The nanobody covers a mostly greasy patch on its target, made up of helix residues rich in methionine and isoleucine, the edge of a strand, and the loops between them. A few polar and charged groups sit around the rim. An interface like this asks two things of a binder: side chains that fill the greasy surface, and a few hydrogen bonds to hold the edges.

The target is a VOC family protein from Actinomycetes, and the sequence shown may be only one domain of it. Nothing here was measured: the structures and the rankings all came from computer predictions of binding. Residues are numbered sequentially along each chain, so the nanobody numbers do not follow a standard antibody scheme.

Target sequence: MLCRDEGEIDAYWANLSHVPDSEQCGWCKDRFGISWQIIPENMADLTRRPEQIGVMMGQKKIVIEELENA

Starting nanobody sequence: QVQLVESGGGLVQAGGSLRLSCAASGATDSLYAMTWFRQAPGKEREFVAAVLWEDGSTTYLPSVKGRFTISRDNAKNTVYLQMSSLKPEDTAVYYCGGFGLGYGDGLRMAPYWGQGTQVTVSS

In silico complex, binder last:
């Protein structure tokens, strides 16, 4: 799932994520056990520096602002 | 699709050194970055160090900077964490993490984690 902004990420995450222990790096699992990755369209630009990778690998839902400020 | 195996953990006295290794196998061509995280009892998993595969750039947790060094051996698909001047607060299970990018049906990010290796620093 490629999202345009934080609002779209938040909306998909709220609808899809049903298994908290499965949440990592934008991945979640829905109520049927299907895995989804919910990421911004510009994720490649947000993962160019090692600081950004460190932040991202610690995230569950992707938070764009945390990657921009890394 | 990528397997990560840590080694090199153990018991060491304060002020001592250890070198952790993380061997990557499988579809390693997709790896973009390698990381070390650690988790002490009762705490959340904490970032320690990262290295980008392409250009070798690195970053470190401030409290380990100058004491720990992440490095890689491209020929062996292995990353190392050289830990020096160890302190009791460095006691944790250390996890190797990998980050892969896939471009099949669009961009996919794949985190990979090893099993962890225990590091115990006695005072």
């Amino acid at each position: 799932m490629l999202c345009r902004d934080e609002g779209e990420i938040d909306a998909y995450w709220a609808n899809l994520s049903h298994v908290p222990d499965s949440e990592q790096c934008g991945w979640c699992k829905d109520r049927f056990g299907i895995s989804w990755q919910i990421i911004p369209e510009n994720m490649a630009d947000l993962t160019r520096r090692p600081e950004q990778i460190g932040v991202m690998m610690g995230q569950k839902k992707i938070v764009i602002e945390e990657l921009e400020n890394a | 699709q990528v397997q990560l195996v840590e080694s090199g953990g153990g018991l060491v006295q304060a002020g001592g050194s250890l070198r952790l290794s993380c061997a990557a196998s499988g579809a390693t061509d997709s790896l973009y970055a390698m990381t070390w995280f650690r988790q002490a009892p009762g705490k959340e998993r904490e970032f320690v160090a990262a290295v980008l595969w392409e250009d070798g750039s690195t970053t470190y947790l401030p409290s380990v900077k100058g004491r720990f060094t992440i490095s890689r051996d491209n020929a062996k698909n292995t990353v190392y964490l050289q830990m020096s001047s160890l302190k009791p607060e460095d006691t944790a299970v250390y996890y190797c993490g990998g980050f892969g990018l896939g471009y099949g049906d669009g961009l996919r990010m794949a985190p990979y984690w090893g099993q962890g290796t225990q590091v115990t620093v006695s005072s």

On the target, the greasy helix residues were M43, I53, M56 and M57, with P50 and E51 beside them. The strands contributed W27, Q37 and I39, and the loops Q24, C25, T47, R48 and R49.

In the starting design, the third CDR loop did much of the work. F99 lay against I53, M56 and M57. M109 sat against Q37, I39 and M43, while its backbone hydrogen-bonded to W27 and Q37. R108 lay against W27, and P111 against Q24 and C25. From the first CDR, the side chain of Y32 hydrogen-bonded to the backbone of T47, and A33 touched I53. In the second CDR, L52, S57 and T59 gathered around P50. Framework residues F37, F47 and W113 completed the contact. This design was the first incumbent, the running best against which each mutant was compared.

## Mutant 1: position 98

The edit was G to Y at position 98, in the third CDR loop. The glycine made only a marginal contact with target M57.

The mutant ranked worse, and the incumbent stayed. The new tyrosine found no stable partner on the target. Elsewhere, A33 lost I53 and M109 lost its packing against Q37, though F47 gained M57 and L107 gained T47. A likely reason is size: a bulky ring where there had been no side chain may have disturbed its neighbors.

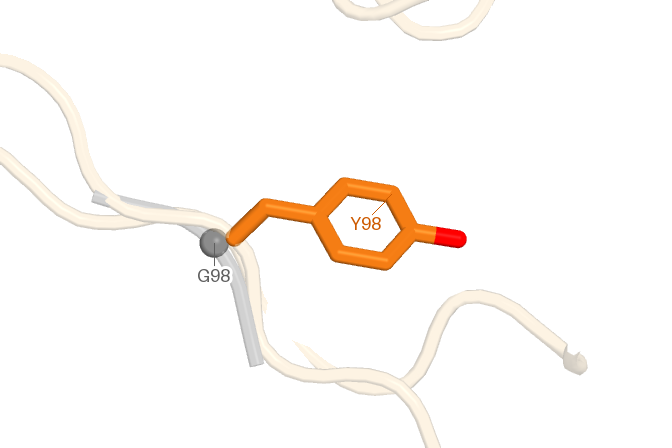
G to Y at position 98, with the old side chain in gray and the new one in orange; target residues are colored blue in these close-ups, but none is close enough to be drawn here. Only one of the repeated predictions is pictured each time, with dashes for its possible hydrogen bonds; the discussion ignores those that don't recur across predictions.

## Mutant 2: position 100

The edit was G to E at position 100, also in the third CDR loop. The glycine had no lasting contact with the target.

By the model, this mutant was far less likely to bind, and it was set aside. The glutamate had no lasting contact either, so the contacts do not explain the large drop.

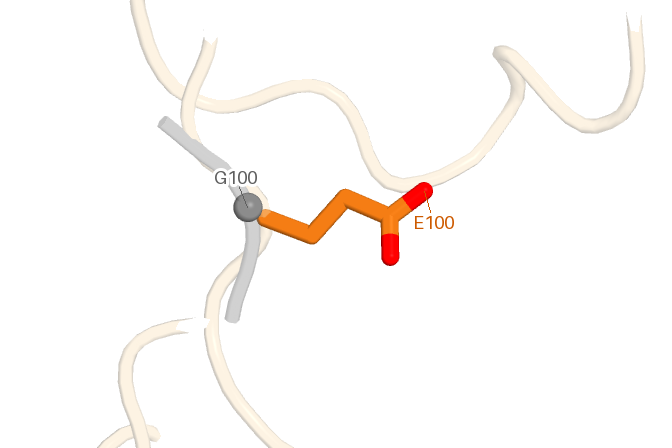
G to E at position 100, with no target residue close enough to be drawn.

## Mutant 3: position 33

The edit was A to W at position 33, in the first CDR loop. The small alanine rested against target I53.

The mutant was predicted to bind much more weakly, so the incumbent held. The model could not place the tryptophan reliably, and its contacts cannot be read. The probable problem is size, since tryptophan is far larger than the alanine that had fitted there.

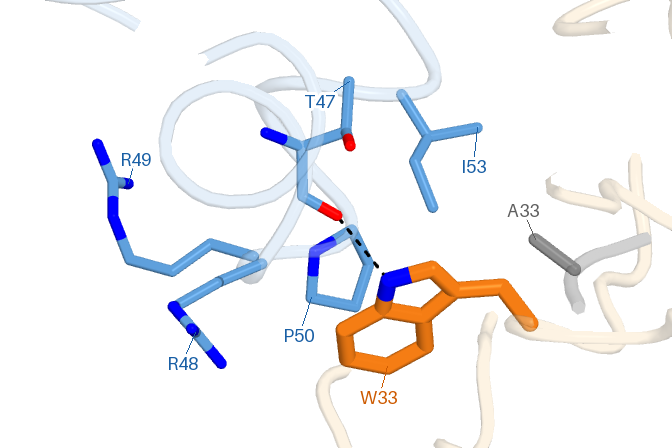
A to W at position 33, near target residues T47, R48, R49, P50 and I53.

## Mutant 4: position 111

The edit was P to W at position 111, near the end of the third CDR loop. The proline lay against target Q24 and C25.

This one ranked worse and was not carried forward. The tryptophan kept C25, lost Q24, and reached W27 and M57, while F99 gained T47. On paper that is a fuller set of contacts, so the contacts do not account for the result.

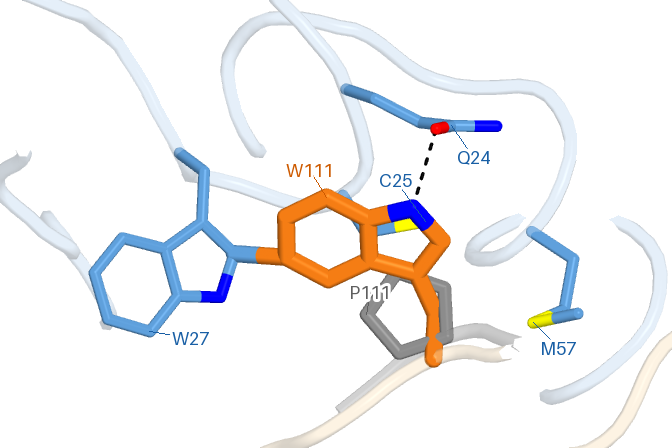
P to W at position 111, near target residues Q24, C25, W27 and M57.

## Mutant 5: positions 52, 59 and 111

Three edits came together: L to I at position 52 and T to Q at position 59, both in the second CDR, and P to W at position 111 again. L52 lay against R49 and P50, T59 against P50 and E51, and P111 against Q24 and C25.

The predicted loss was large, and the incumbent stayed. None of the three new side chains was placed with confidence. The tryptophan alone had already ranked worse, but the shares of the other two edits cannot be separated.

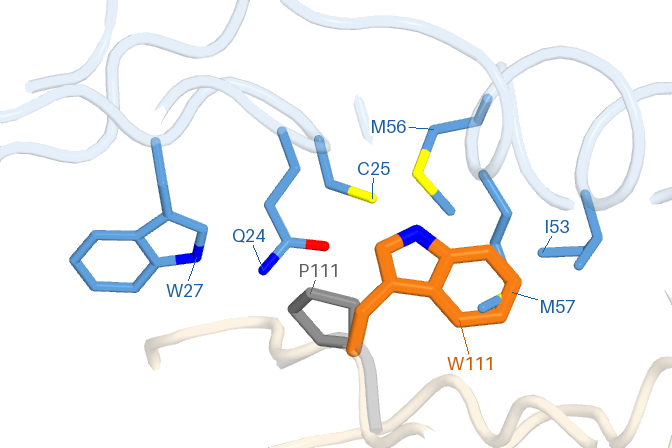
P to W at position 111 from the triple mutant, laid onto the earlier design's pose, near target residues Q24, C25, W27, I53, M56 and M57.

## Mutant 6: position 99

The edit was F to E at position 99, in the third CDR loop. The phenylalanine covered I53, M56 and M57.

The model judged this mutant less likely to bind, and the incumbent remained. The glutamate kept only M56, and the hydrogen bond from Y32 to the backbone of T47 disappeared. The likely cause is polarity: a negative charge is poorly suited to a cluster of isoleucine and methionine.

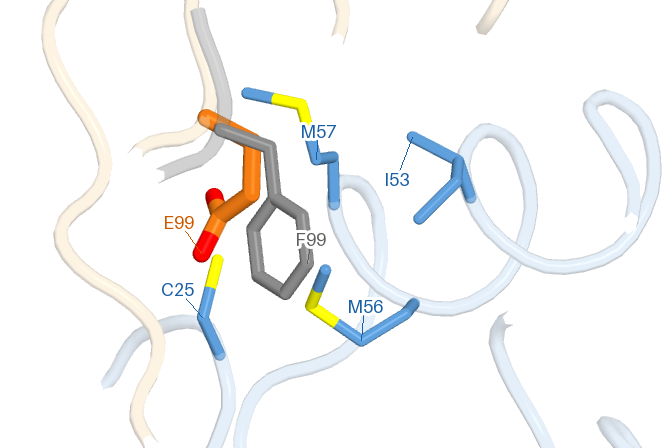
F to E at position 99, near target residues C25, I53, M56 and M57.

## Mutant 7: position 109

The edit was M to L at position 109, in the third CDR loop. The methionine side chain lay against Q37, I39 and M43, and its backbone hydrogen-bonded to W27 and Q37.

The mutant ranked about level with the incumbent, which was kept. Leucine reproduced every one of those contacts. That fits the chemistry, as one greasy side chain replaced another of similar size.

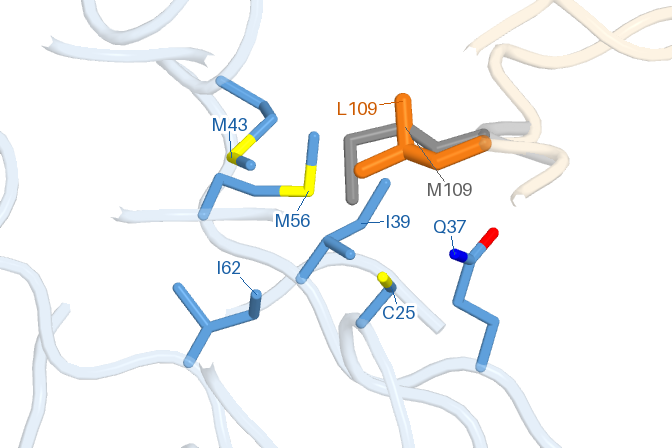
M to L at position 109, near target residues C25, Q37, I39, M43, M56 and I62.

## Mutant 8: position 35

The edit was T to K at position 35, assigned to the first CDR. The threonine only grazed I53 and M57.

This mutant ranked far worse and went no further. The lysine had no reliable placement. A long, positively charged side chain probably sits badly beside two greasy residues.

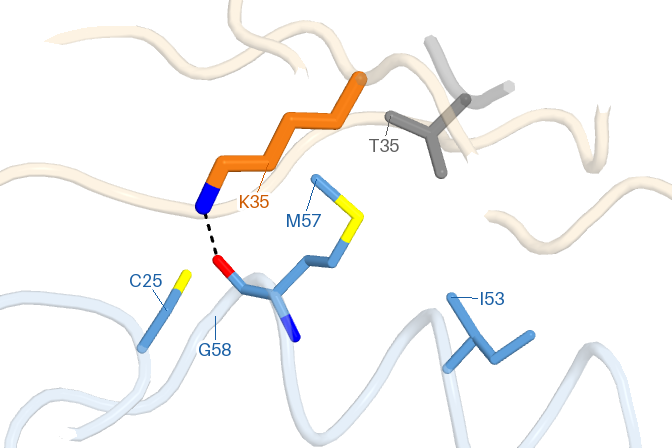
T to K at position 35, near target residues C25, I53, M57 and G58.

## Mutant 9: position 109

The edit was M to F at position 109. As before, the methionine side chain touched Q37, I39 and M43, with backbone hydrogen bonds to W27 and Q37.

The mutant was predicted to bind more tightly and became the new incumbent. The backbone bonds survived, and the phenylalanine lay against I39 and M43. Y32 now hydrogen-bonded to T47 but no longer to its backbone, and it left I53, while A50 of the binder met P50. The larger aromatic ring probably covers the greasy surface better.

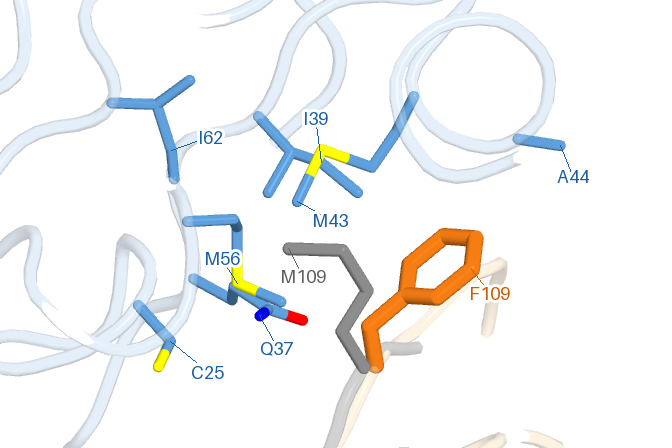
M to F at position 109, near target residues C25, Q37, I39, M43, A44, M56 and I62.

## Mutant 10: position 57

The edit was S to D at position 57, in the second CDR. The serine rested against P50.

The ranking hardly moved, and the incumbent was retained. The aspartate also rested against P50, and P111 gained M57. With the local contact unchanged, a similar ranking is unsurprising.

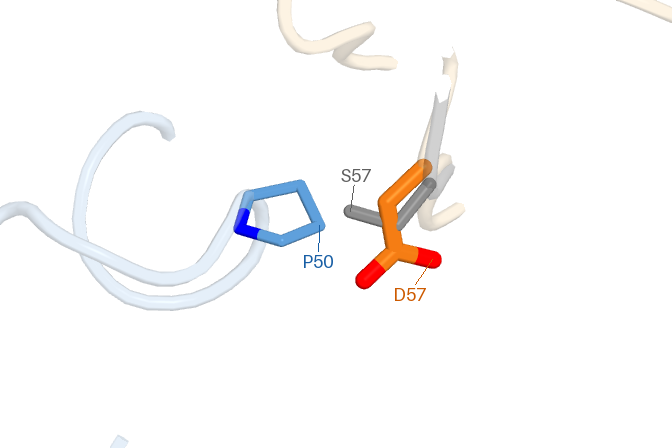
S to D at position 57, near target residue P50.

## Mutant 11: position 32

The edit was Y to D at position 32, in the first CDR. The tyrosine hydrogen-bonded to T47.

By the model, binding became far less likely, and the edit was dropped. The aspartate held no lasting contact, although L52 gained I53, F109 gained Q37 and P111 gained M57. The lost hydrogen bond may have contributed, but the contacts do not settle the matter.

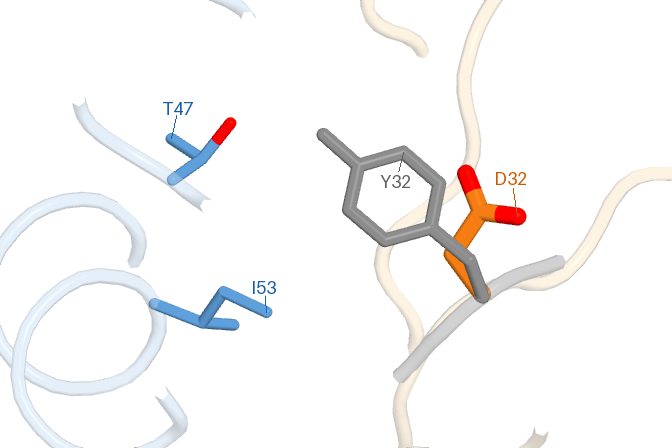
Y to D at position 32, near target residues T47 and I53.

## Mutant 12: position 52

The edit was L to H at position 52, in the second CDR. The leucine lay against R49 and P50.

The mutant ranked far worse, leaving the incumbent in place. The histidine made only marginal contact with R48 and P50. Its more polar side chain is probably a poor substitute for leucine against the proline.

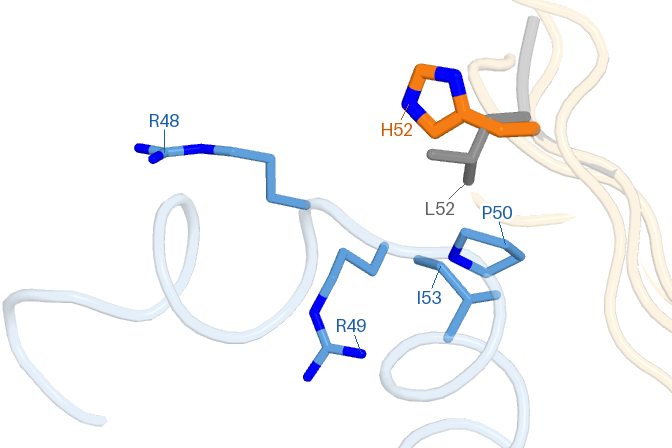
L to H at position 52, near target residues R48, R49, P50 and I53.

## Mutant 13: positions 32, 57 and 110

Three edits came together: Y to R at position 32, S to D at position 57, and A to Y at position 110 in the third CDR. Y32 hydrogen-bonded to T47, S57 rested against P50, and A110 only brushed W27.

This mutant ranked better and replaced the incumbent. The arginine showed no lasting contact, the aspartate kept P50, and the new tyrosine lay against W27. P111 gained M57, while A50 lost P50 and L52 lost R49. Because the aspartate alone had changed little, the gain probably depended on the other two edits, but their shares remain unknown. The added aromatic contact with W27 is one plausible source.

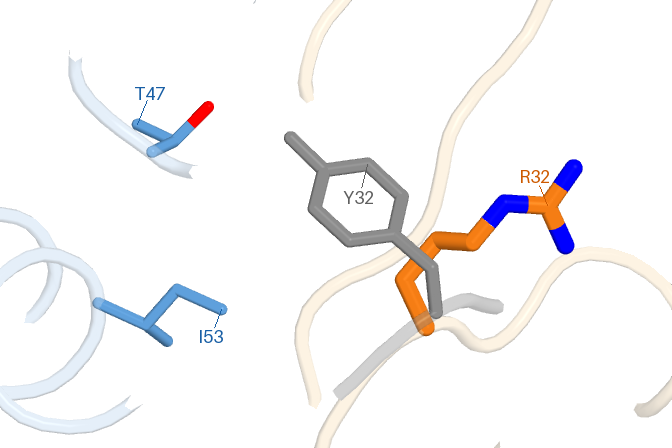
Y to R at position 32 from the triple mutant, near target residues T47 and I53.

## Mutant 14: positions 52, 59 and 97

The edits were L to I at position 52, T to V at position 59, and G to L at position 97, at the start of the third CDR. L52 lay against P50, T59 against P50 and E51, and G97 only skimmed M57.

The mutant was predicted to bind much more weakly, and the incumbent stood. None of the three replacements was placed reliably, so neither the contacts nor the design of the trial shows which edit did the harm.

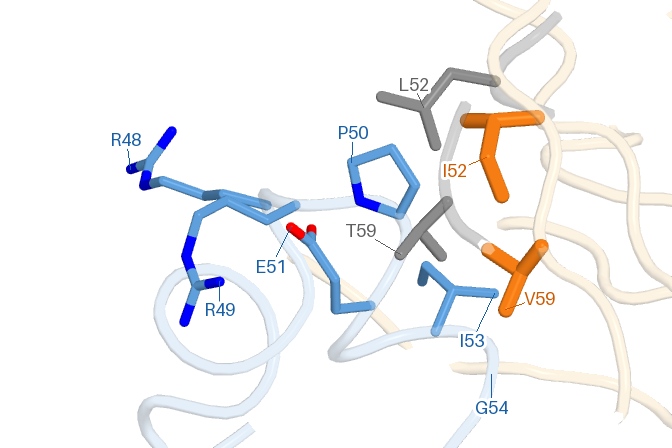
L to I at position 52 and T to V at position 59, near target residues R48, R49, P50, E51, I53 and G54.

## Mutant 15: position 112

The edit was Y to M at position 112, at the end of the third CDR. The tyrosine made only slight contact with M57.

The mutant ranked worse and was not kept. The methionine made the same slight contact, so nothing at the interface explains the loss.

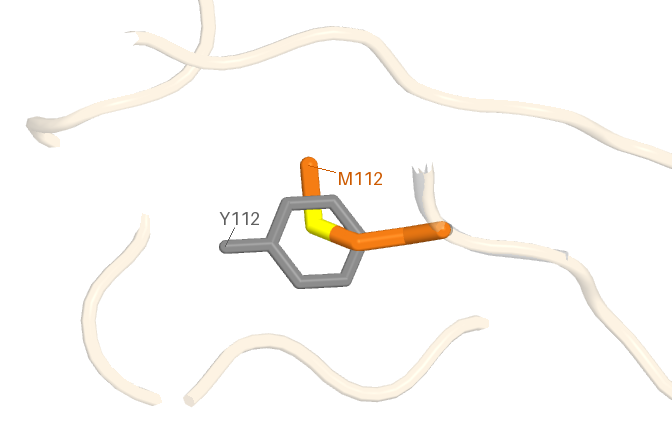
Y to M at position 112, with no target residue close enough to be drawn.

## Mutant 16: positions 58, 107 and 108

The edits were T to A at position 58 in the second CDR, with L to F at position 107 and R to I at position 108 in the third. T58 was at the margin of P50, L107 at the margin of I39, and R108 lay against W27.

By the model, this combination was less likely to bind, and the incumbent stayed. A58 remained marginal, F107 reached L2, and A50 gained P50, but I108 was left with only faint contact with W27 and Q37. Losing the longer arginine's hold on W27 may have hurt, though the trial does not isolate it.

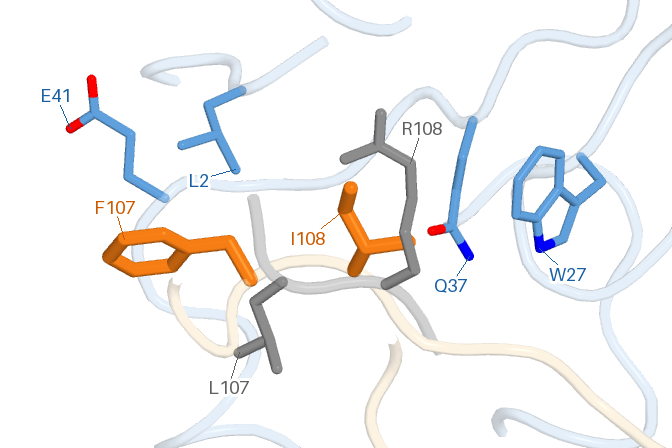
L to F at position 107 and R to I at position 108, near target residues L2, W27, Q37 and E41.

## Mutant 17: position 99

The edit was F to L at position 99. In this incumbent, the phenylalanine lay against T47, I53, M56 and M57.

The mutant ranked better and became the new incumbent. The leucine gave up T47 but kept I53, M56 and M57, and F109 gained M56. One likely reading is that a smaller greasy side chain still covers the cluster while leaving more room for F109.

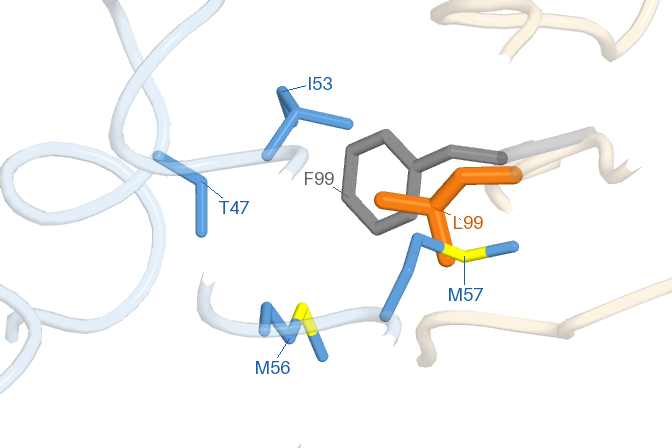
F to L at position 99, near target residues T47, I53, M56 and M57.

## Mutant 18: positions 52, 57 and 112

The edits were L to F at position 52, D back to S at position 57, and Y to D at position 112. L52 and D57 both lay against P50, and Y112 only grazed M57.

The mutant fell far behind in the ranking, and the incumbent held. No new side chain had a trustworthy placement. Swapping serine and aspartate at position 57 had mattered little in an earlier incumbent, so the other two edits are the likelier culprits, though this remains unproven.

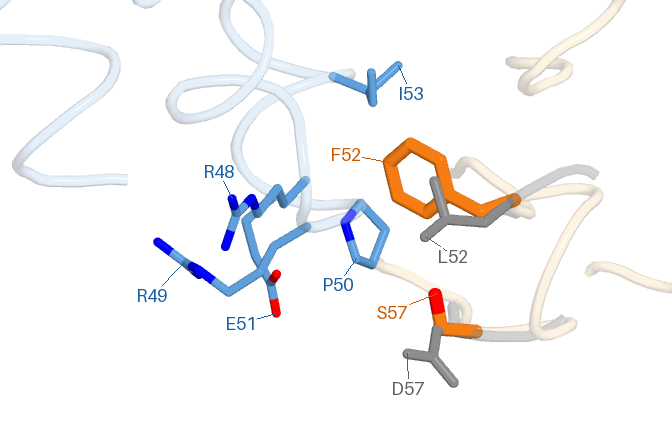
L to F at position 52 and D to S at position 57, laid onto the earlier design's pose, near target residues R48, R49, P50, E51 and I53.

## Mutant 19: position 109

The edit was F to A at position 109. The phenylalanine lay against I39, M43 and M56, with its backbone hydrogen-bonded to W27 and Q37.

The mutant was predicted to bind more weakly, and the incumbent remained. The backbone bonds persisted, but all the side-chain packing was gone; T35 gained M57. Alanine is probably too small to cover this greasy surface.

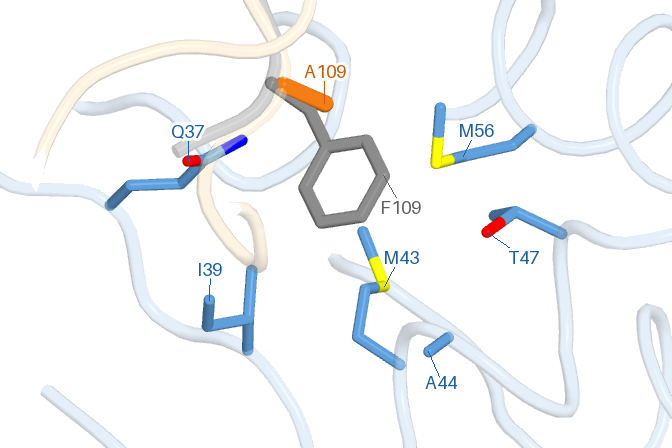
F to A at position 109, near target residues Q37, I39, M43, A44, T47 and M56.

## The final design

The best design was therefore mutant 17. It carried five changes from the start: R32, D57, L99, F109 and Y110. It ranked far better than the starting design, and its predicted interface was modelled with confidence. In that model, the R32 side chain hydrogen-bonded to the backbone of T47.

Final nanobody sequence: QVQLVESGGGLVQAGGSLRLSCAASGATDSLRAMTWFRQAPGKEREFVAAVLWEDGDTTYLPSVKGRFTISRDNAKNTVYLQMSSLKPEDTAVYYCGGLGLGYGDGLRFYPYWGQGTQVTVSS

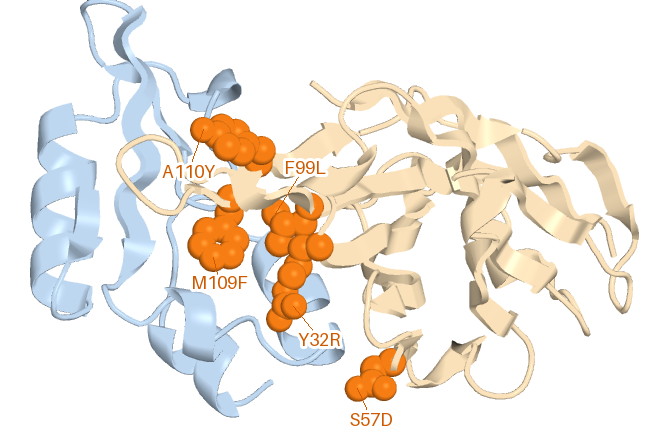
The whole final complex, with the target in pale blue, the binder in pale orange, and the side chains that differ from the start as orange spheres.

## What this target wants from a binder

The predictions favor a greasy core in the third CDR. Position 109 suits a large, greasy side chain against I39 and M43: phenylalanine ranked above methionine, leucine about matched methionine, and alanine ranked below phenylalanine. The backbone bonds to W27 and Q37 persisted in all of them, so they did not explain the differences. Position 99 also wants a greasy residue against I53, M56 and M57. Leucine ranked above phenylalanine, while glutamate was a poor choice.

Around W27, the evidence is softer. Tyrosine at position 110 and arginine at position 108 both lie against it in the final model, but each position was edited only in combination. Proline at position 111 ranked above tryptophan, even though tryptophan reached more of the target.

Near P50, leucine is the safest choice at position 52. Histidine alone did badly, and isoleucine and phenylalanine appeared only in poor combinations. Threonine at position 59 was likewise replaced only in poor combinations. Position 57 seems to tolerate either serine or aspartate.

In the first CDR, position 33 favors a small residue beside I53, and position 35 disfavors lysine. At position 32, aspartate ranked far below tyrosine, whereas arginine came in with a successful combination, so its own value is uncertain.

The predictions also advise against tyrosine at position 98, glutamate at position 100 and methionine at position 112, even though these residues touch the target little or not at all. Framework residues F37, F47 and W113 contribute contacts but were never varied, so their importance remains untested. The broad lesson is to match greasy surface with greasy side chains of the right size, keep charge out of the methionine and isoleucine cluster, and not assume that more contacts mean a better predicted binder.